User: What surface does this nanobody cover on its target, a STAS domain-containing protein from Nonomuraea?

Target: MDALTLTTRERDGTATVSVAGEIDIATIGQLRRYVLEIVAGGVRRVVLDMTKVSFIDAAGLGAMVGLATLAAQRGVALVLGEVSAAVTRLVEVTGLGDRFAVQTG

Starting nanobody: EVQLQESGGGLVQAGGSLRLSCAASGRTFSIIQLGWFRQAPGKEREFVAEINLIADKTYYADSVKGRFTISRDNAKNTVYLQMNSLKPEDTAVYYCAARTAGLFGTEYWGQGTQVTVSS

The two are predicted to dock like this:
């Protein structure tokens, strides 16, 4: 059974969402719904803490990128915080790693 | 590769006003948020005000609401912080901060400008 645990800590208009478990077709709707509810609540920023993500596939990553675009249109920055090795590997394989390195400079 | 330069800090008496400016340069096309944070000696850096450049929305910390106003000049990638009714508690180093668009967006910080409010 795929499981996804989502919790939120809020400070100064930033909602930090701790994402634990697997991000795939079975769980992506849960993540999308959870994040969109927070975006509707009027925060200025949502940070995804993905240090506890044990599995993610390309479809899951693509859905999160789409969520970030949608949030931005509503005035909310949805951004990736700290990540697990599973997330790091996927970012590297998809070619987003080069952008990651440049943006941290 | 985004640089932020603050200006406008200084010494002012309580009840007075200051206007801070932050000019963004470099690869600024992807900046979606520009704003201000401050840090007093011995305290954590805290949020002051921010503008989302896409939605044109502004946000303020409760402690400054009604006294501070954030605004922007679209042509110059510059954000301003008008600080009125200043209190000694507003004394801090004020930092400009920017965030770029997208899930993998990056934060950029200026070097800070000192604001000192004397009683």
């Amino acid at each position: 059974m795929d499981a996804l645990t989502l919790t939120t800590r809020e400070r100064d208009g930033t909602a930090t969402v701790s994402v634990a478990g697997e991000i795939d077709i079975a769980t992506i709707g849960q993540l999308r719904r959870y994040v969109l509810e927070i975006v509707a609540g009027g925060v200025r920023r949502v940070v995804l803490d993905m240090t506890k993500v044990s599995f993610i596939d390309a479809a899951g990553l693509g859905a999160m990128v789409g969520l970030a675009t949608l949030a931005a249109q509503r005035g909310v920055a949805l951004v990736l915080g700290e990540v697990s090795a599973a997330v790091t590997r996927l970012v590297e394989v998809t070619g987003l790693g080069d952008r990651f390195a440049v943006q941290t400079g | 590769e985004v640089q932020l330069q603050e200006s406008g800090g200084g010494l002012v008496q309580a009840g007075g006003s200051l206007r801070l400016s932050c000019a963004a340069s470099g690869r600024t096309f992807s900046i979606i948020q520009l704003g201000w944070f401050r840090q007093a000696p011995g305290k954590e850096r805290e949020f002051v005000a921010e503008i989302n450049l896409i939605a044109d929305k502004t946000y303020y910390a409760d402690s400054v609401k009604g006294r501070f106003t954030i605004s922007r000049d679209n042509a110059k990638n510059t954000v301003y912080l008008q600080m009125n009714s200043l209190k000694p508690e507003d004394t801090a180093v004020y930092y400009c901060a920017a965030r770029t668009a997208g899930l993998f967006g990056t934060e950029y910080w200026g070097q800070g400008t000192q604001v000192t409010v004397s009683s």

Advisor: It covers a hydrophobic patch of strands and helices around target Leu80, and a charged region around target Arg44 and Arg45. Numbering is sequential along each chain, with no antibody scheme. All structures and outcomes here are computed predictions, untested by experiment.

User: Binder Phe104 in CDR3 rests against target Leu80, Val91, Leu96 and Phe100, and binder Glu107 forms a salt bridge with target Arg45. Does F104M with E107Y help, hurt or do nothing?

Advisor: It hurts predicted binding badly, leaving no reliable pose. Losing either the ring or the charge pair could be responsible.

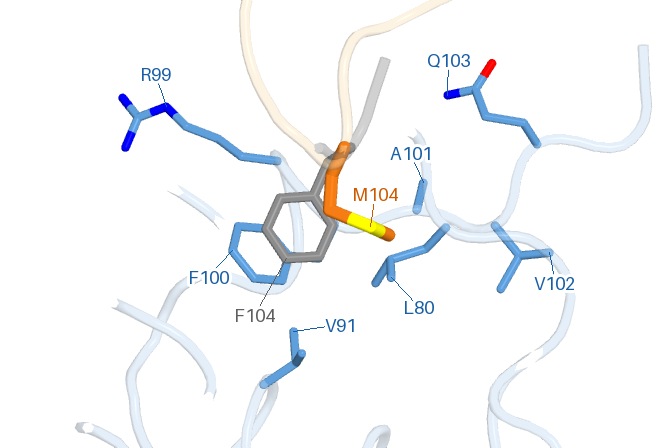
F104M is shown near target Leu80, Val91 and Phe100, with the old side chain gray, the new one orange and target residues blue. In every panel, a dashed line is a polar contact in that particular model; the text follows the consensus of the predictions, so the two can differ.

User: Binder Ala55 grazes target Gln73, Arg74 and Gly75, while binder Gly105 has no steady partner. Should I expect A55T with G105R to boost binding?

Advisor: No, expect a decline. Thr55 grazes only target Arg74, and Arg105 brushes the target stretch around Phe100. The pose shifts: binder Ile32 and Ile54 gain contacts, but Phe47 and Glu50 stop packing against target Arg44, and binder Tyr59 loses its hydrogen bond to target Gly75. The added bulk may displace the nanobody.

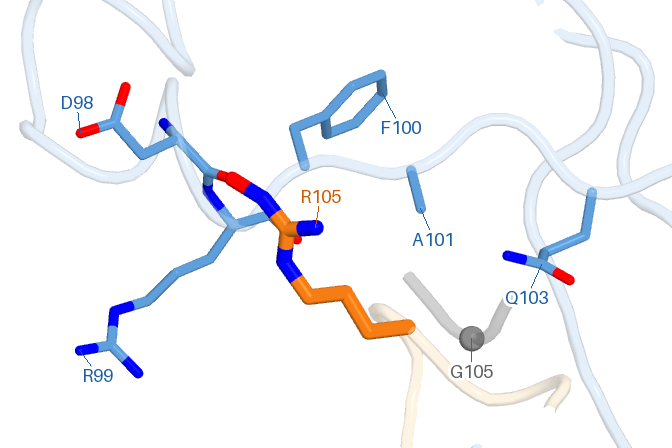
G105R is shown with target Asp98, Arg99 and Phe100.

User: Binder Ile32 touches target Ala77, and Phe104 sits on the hydrophobic patch. Is the I32V, F104Q mutant predicted to bind more strongly?

Advisor: No, it is predicted to bind more weakly. Val32 has no steady contact, Gln104 meets only target Leu80 and Ala101, and binder Leu103 loses target Val79. A polar amide probably suits this patch poorly, though the two mutations are not separated.

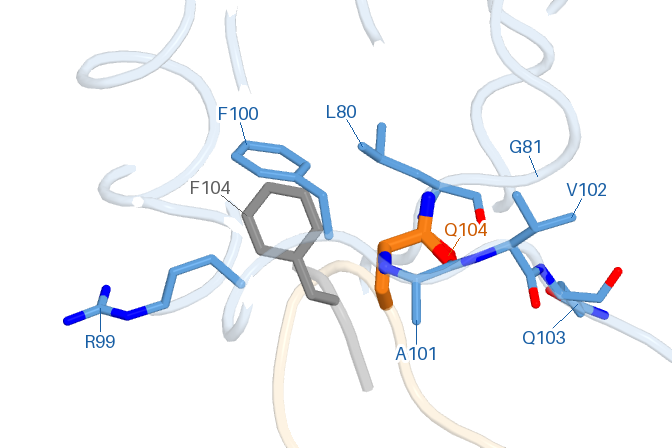
F104Q is shown with target Leu80, Phe100 and Ala101.

User: Binder Leu103 nestles among target Met64, Val65, Ala68, Leu78, Val79 and Leu80, with a backbone hydrogen bond to Leu80. How do you rate L103F, paired with G105D at the glycine that lacks a partner?

Advisor: Very harmful in the prediction, which finds no dependable pose. The ring may crowd the leucine's site, or aspartate may disturb the loop.

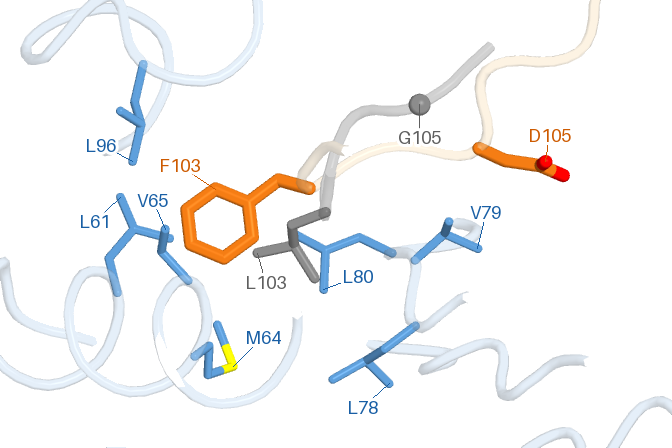
L103F and G105D are shown with target Met64, Val65 and Leu80.

User: Should I expect a boost from changing that same leucine alone, with L103M?

Advisor: No, expect weaker binding. Met103 keeps the backbone bond and reaches target Phe100, but gives up target Val65, Leu78 and Val79. Binder Phe104 also loses target Leu96. Both side chains are hydrophobic, so leucine's branched shape seems to matter.

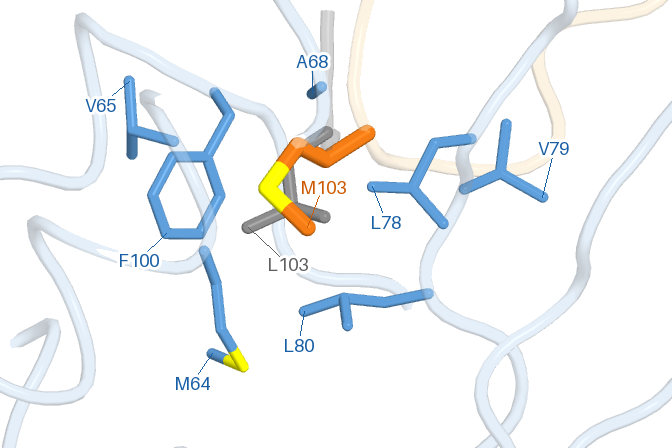
L103M is shown with target Met64, Ala68, Leu80 and Phe100.

User: Binder Tyr59 lies against target Arg44 and hydrogen-bonds to the backbone of target Gly75. Is Y59S, combined with L103F on the hydrophobic patch, predicted to bind more strongly?

Advisor: No, far more weakly, with no convincing modelled pose. Both mutants containing L103F fare this way, which casts suspicion on the ring, but serine also lacks tyrosine's reach.

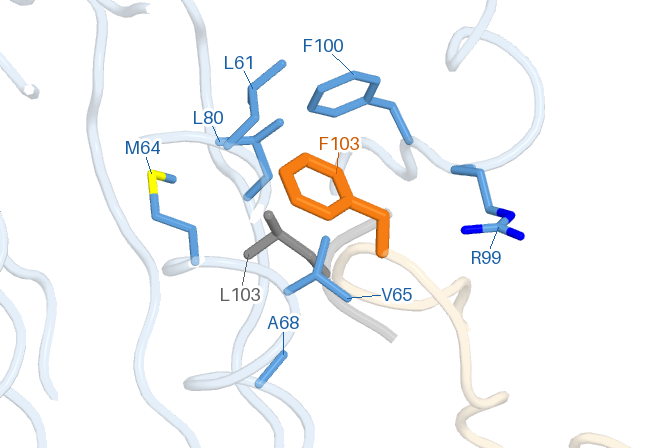
L103F is shown with target Met64, Ala68 and Leu80.

User: Binder Ala55 lightly touches the target around Arg74, and binder Thr106 has no lasting contact. Rate A55G with T106A: helpful, harmful or neutral?

Advisor: Harmful to predicted binding. Gly55 loses those light contacts, and Ala106 only skims target Gln103. Smaller side chains might loosen the loops, but the contacts explain little.

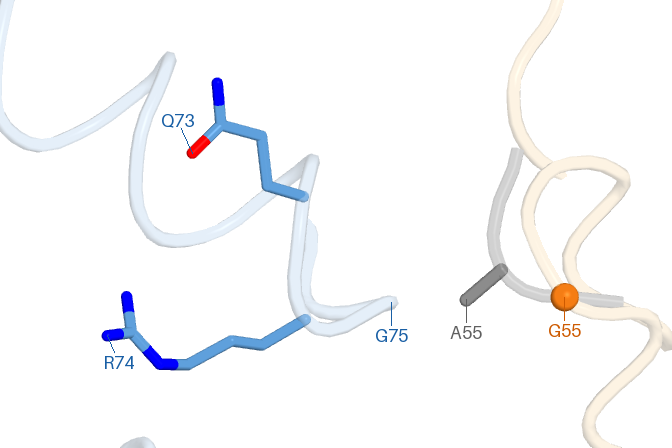
A55G is shown with target Gln73, Arg74 and Gly75.

User: Binder Arg99 presses against target Val79 and Arg45, putting two positive charges close together. Should I expect R99H, with T106L at the unengaged threonine, to boost binding?

Advisor: Yes, a boost is predicted, and this mutant replaces the start as the working design. His99 still touches target Arg45, and Leu106 reaches target Phe100. Binder Leu103 loses target Leu78, and binder Glu107 loses its salt bridge. Reduced repulsion, new hydrophobic contact or both may outweigh those losses.

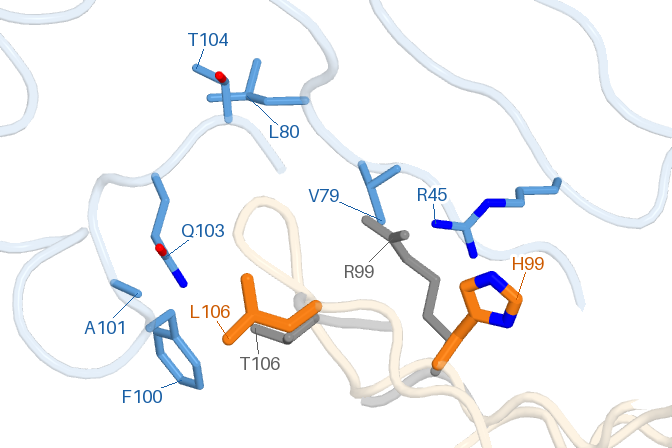
R99H and T106L are shown with target Arg45, Val79 and Phe100.

User: Binder Asn52 touches target Gly75 and hydrogen-bonds to its backbone, while Phe104 still occupies the hydrophobic patch. Is the N52R, F104Y mutant predicted to bind more strongly?

Advisor: No, predicted binding is far weaker than the working design's, and the pose is uncertain. Arginine may be too long for the backbone bond, and tyrosine may push a hydroxyl into apolar surroundings.

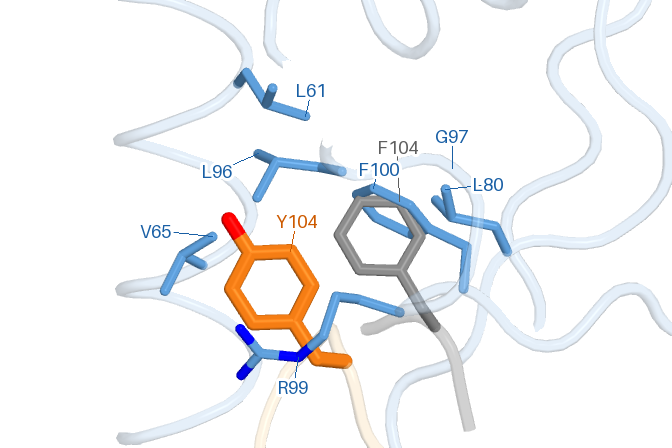
F104Y is shown with target Leu80, Leu96 and Phe100.

User: Binder His99 contacts only target Arg45. How does H99L rate?

Advisor: It helps predicted binding and joins the working design. Leu99 touches both target Arg45 and Val79, binder Gln33 gains contact with target Ala77, and binder Glu107 recovers its salt bridge. Leucine probably fits between the valine and the arginine's aliphatic stem without adding a competing charge.

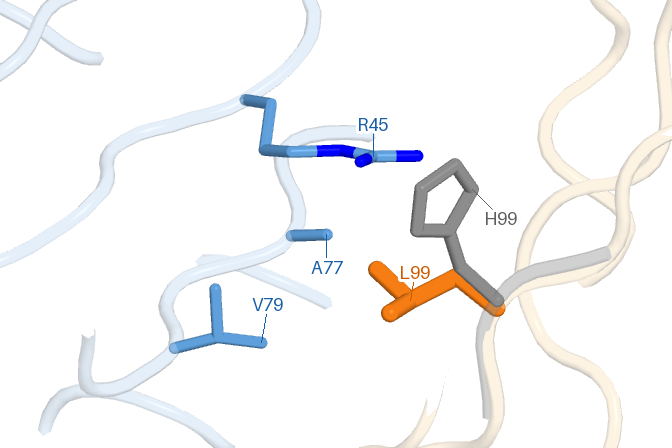
H99L is shown with target Arg45, Ala77 and Val79.

User: Besides touching target Ala77, binder Gln33 hydrogen-bonds to target Arg45 and the Arg44 backbone. Binder Leu103 spans the helix and strand around target Met64 and Leu80. Should I expect a boost from Q33H with L103A?

Advisor: No, expect a steep decline, with no trustworthy pose. Alanine removes most of a well-packed side chain, and histidine may not reproduce glutamine's hydrogen bonds. Either could account for it.

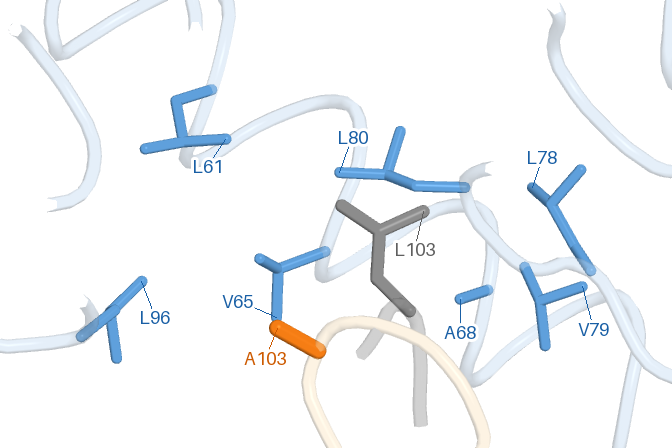
L103A is shown with the mutant laid onto the earlier design's pose, near target Val65, Ala68 and Leu80.

User: Binder Leu99 sits against target Arg45 and Val79. Is the L99I mutant predicted to bind more strongly?

Advisor: No, it is predicted to bind much more weakly. Ile99 keeps both partners and adds target Ala77, while binder Tyr59 loses the packing and backbone hydrogen bond it has with target Val43 in the working design. Branching nearer the backbone may alter how the loop sits, but the contacts hardly explain so large a drop.

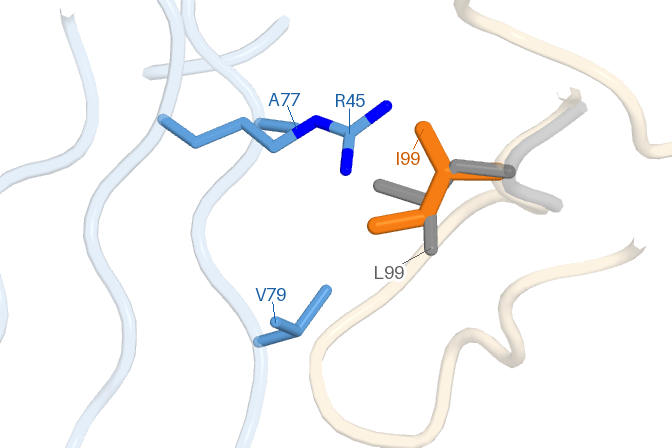
L99I is shown with target Arg45, Ala77 and Val79.

User: Binder Ala101 makes no steady contact with the target. Does A101L help, hurt or do nothing?

Advisor: It hurts predicted binding greatly. Leu101 finds no partner either, and binder Ile32 loses its current contact with target Ala72. The cause is unclear and may be indirect.

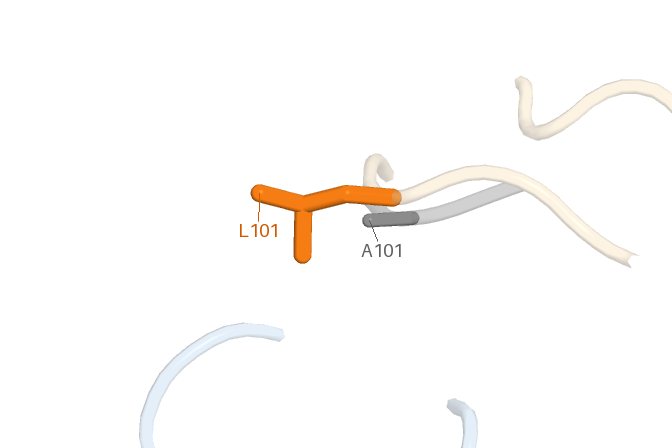
A101L is shown, with no target residue close enough to draw.

User: In the working design, binder Ile32 still touches target Ala72. Should I expect a boost from I32S together with A101L?

Advisor: Yes, the prediction improves, and both mutations enter the working design. Neither new residue steadily touches the target. Binder Phe104 gains target Gly97, while binder Tyr59 loses its contacts with target Val43. Since A101L alone does so poorly, I32S makes the difference when Leu101 is present. Perhaps a smaller CDR1 residue leaves room for a larger one in CDR3, though the contacts do not establish that.

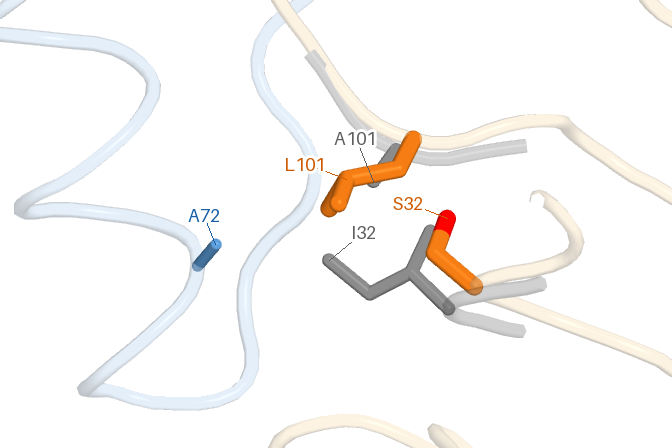
I32S and A101L are shown with target Ala72.

User: Binder Ile54 leans on target Ala72, and binder Leu99 on target Arg45 and Val79. Is the I54R, L99F mutant predicted to bind more strongly?

Advisor: No, modelled binding is far weaker, without a credible pose. Phenylalanine may be too bulky at position 99, or arginine may be a poor partner for the small, apolar alanine.

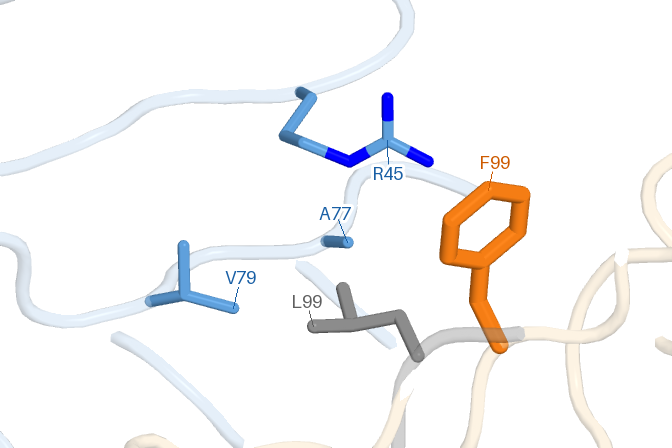
L99F is shown with target Arg45, Ala77 and Val79.

User: Binder Asn52 still touches target Gly75 and bonds to its backbone. How do you rate N52G?

Advisor: It hurts predicted binding. Gly52 has no stable contact, and although binder Tyr59 regains target Val43, that does not compensate. This single mutation suggests that the asparagine's hold on the target backbone is useful, though glycine may also loosen CDR2.

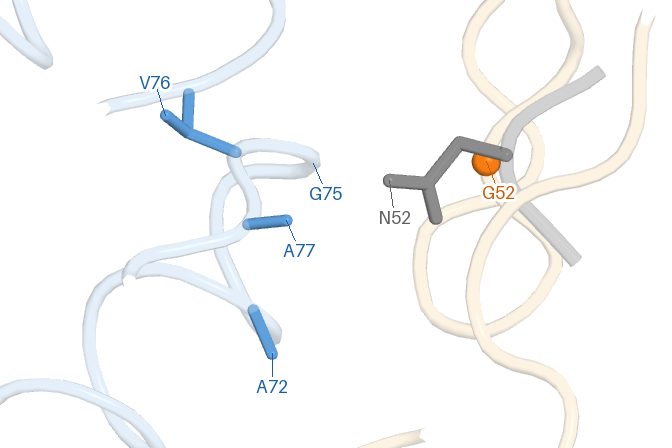
N52G is shown with target Ala72, Gly75 and Val76.

User: Binder Ala55 skims the target from Ala72 to Gly75, and binder Gly102 brushes target Ala68, Leu78 and Val79. Should I expect A55K with G102A to boost binding?

Advisor: No, expect a large decline, with no reliable pose. Lysine would bring positive charge near target Arg74, and even a methyl group at position 102 might crowd the interface or reshape the loop. Their effects cannot be told apart.

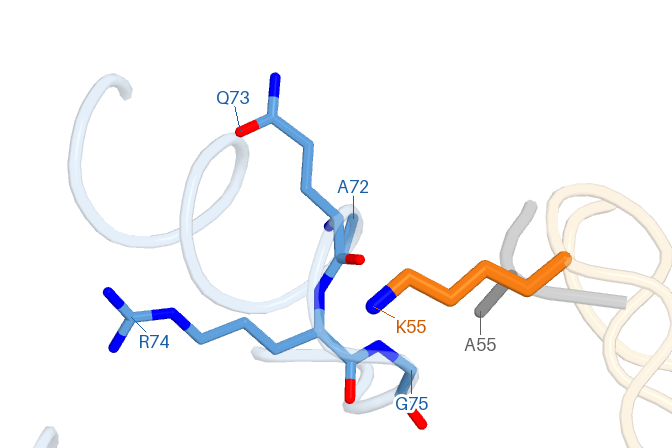
A55K is shown with the mutant laid onto the earlier design's pose, near target Gln73, Arg74 and Gly75.

User: Which design comes out best overall?

Advisor: The working design carrying I32S, R99L, A101L and T106L, which is predicted to bind far better than the start and has a confidently modelled interface.

Final nanobody: EVQLQESGGGLVQAGGSLRLSCAASGRTFSISQLGWFRQAPGKEREFVAEINLIADKTYYADSVKGRFTISRDNAKNTVYLQMNSLKPEDTAVYYCAALTLGLFGLEYWGQGTQVTVSS

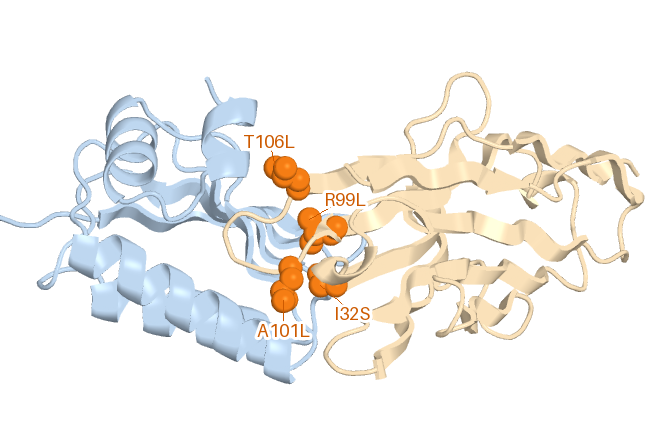
The whole final complex is shown with the target pale blue, the binder pale orange and side chains that differ from the start as orange spheres.

User: What does this target want from a binder?

Advisor: The predictions favor a closely fitted, hydrophobic CDR3. Binder Leu103 lies between helix and strand and pairs its backbone with target Leu80, while binder Phe104 covers the patch around target Val91, Leu96 and Phe100. At binder position 99, beside target Arg45, leucine is the best residue tried. Binder Leu106 ends up against target Arg99 and Gln103, though its own contribution is not isolated.

Around that core, the favored design meets charges and backbone groups with polar partners. Binder Glu44, Glu50 and Glu107 form salt bridges with the target's arginines at 11, 44 and 45, and binder Phe47 lies against target Asp12 and Arg44. Binder Gln33 hydrogen-bonds to the target backbone at Arg44, and binder Asn52 and Tyr59 do so at Gly75.

The predictions argue against methionine at binder position 103, isoleucine at 99, glycine at 52, and Leu101 while Ile32 remains. Less directly, paired mutations advise against replacing Phe104, making Leu103 larger or smaller, or placing positive charge beside the target's arginines.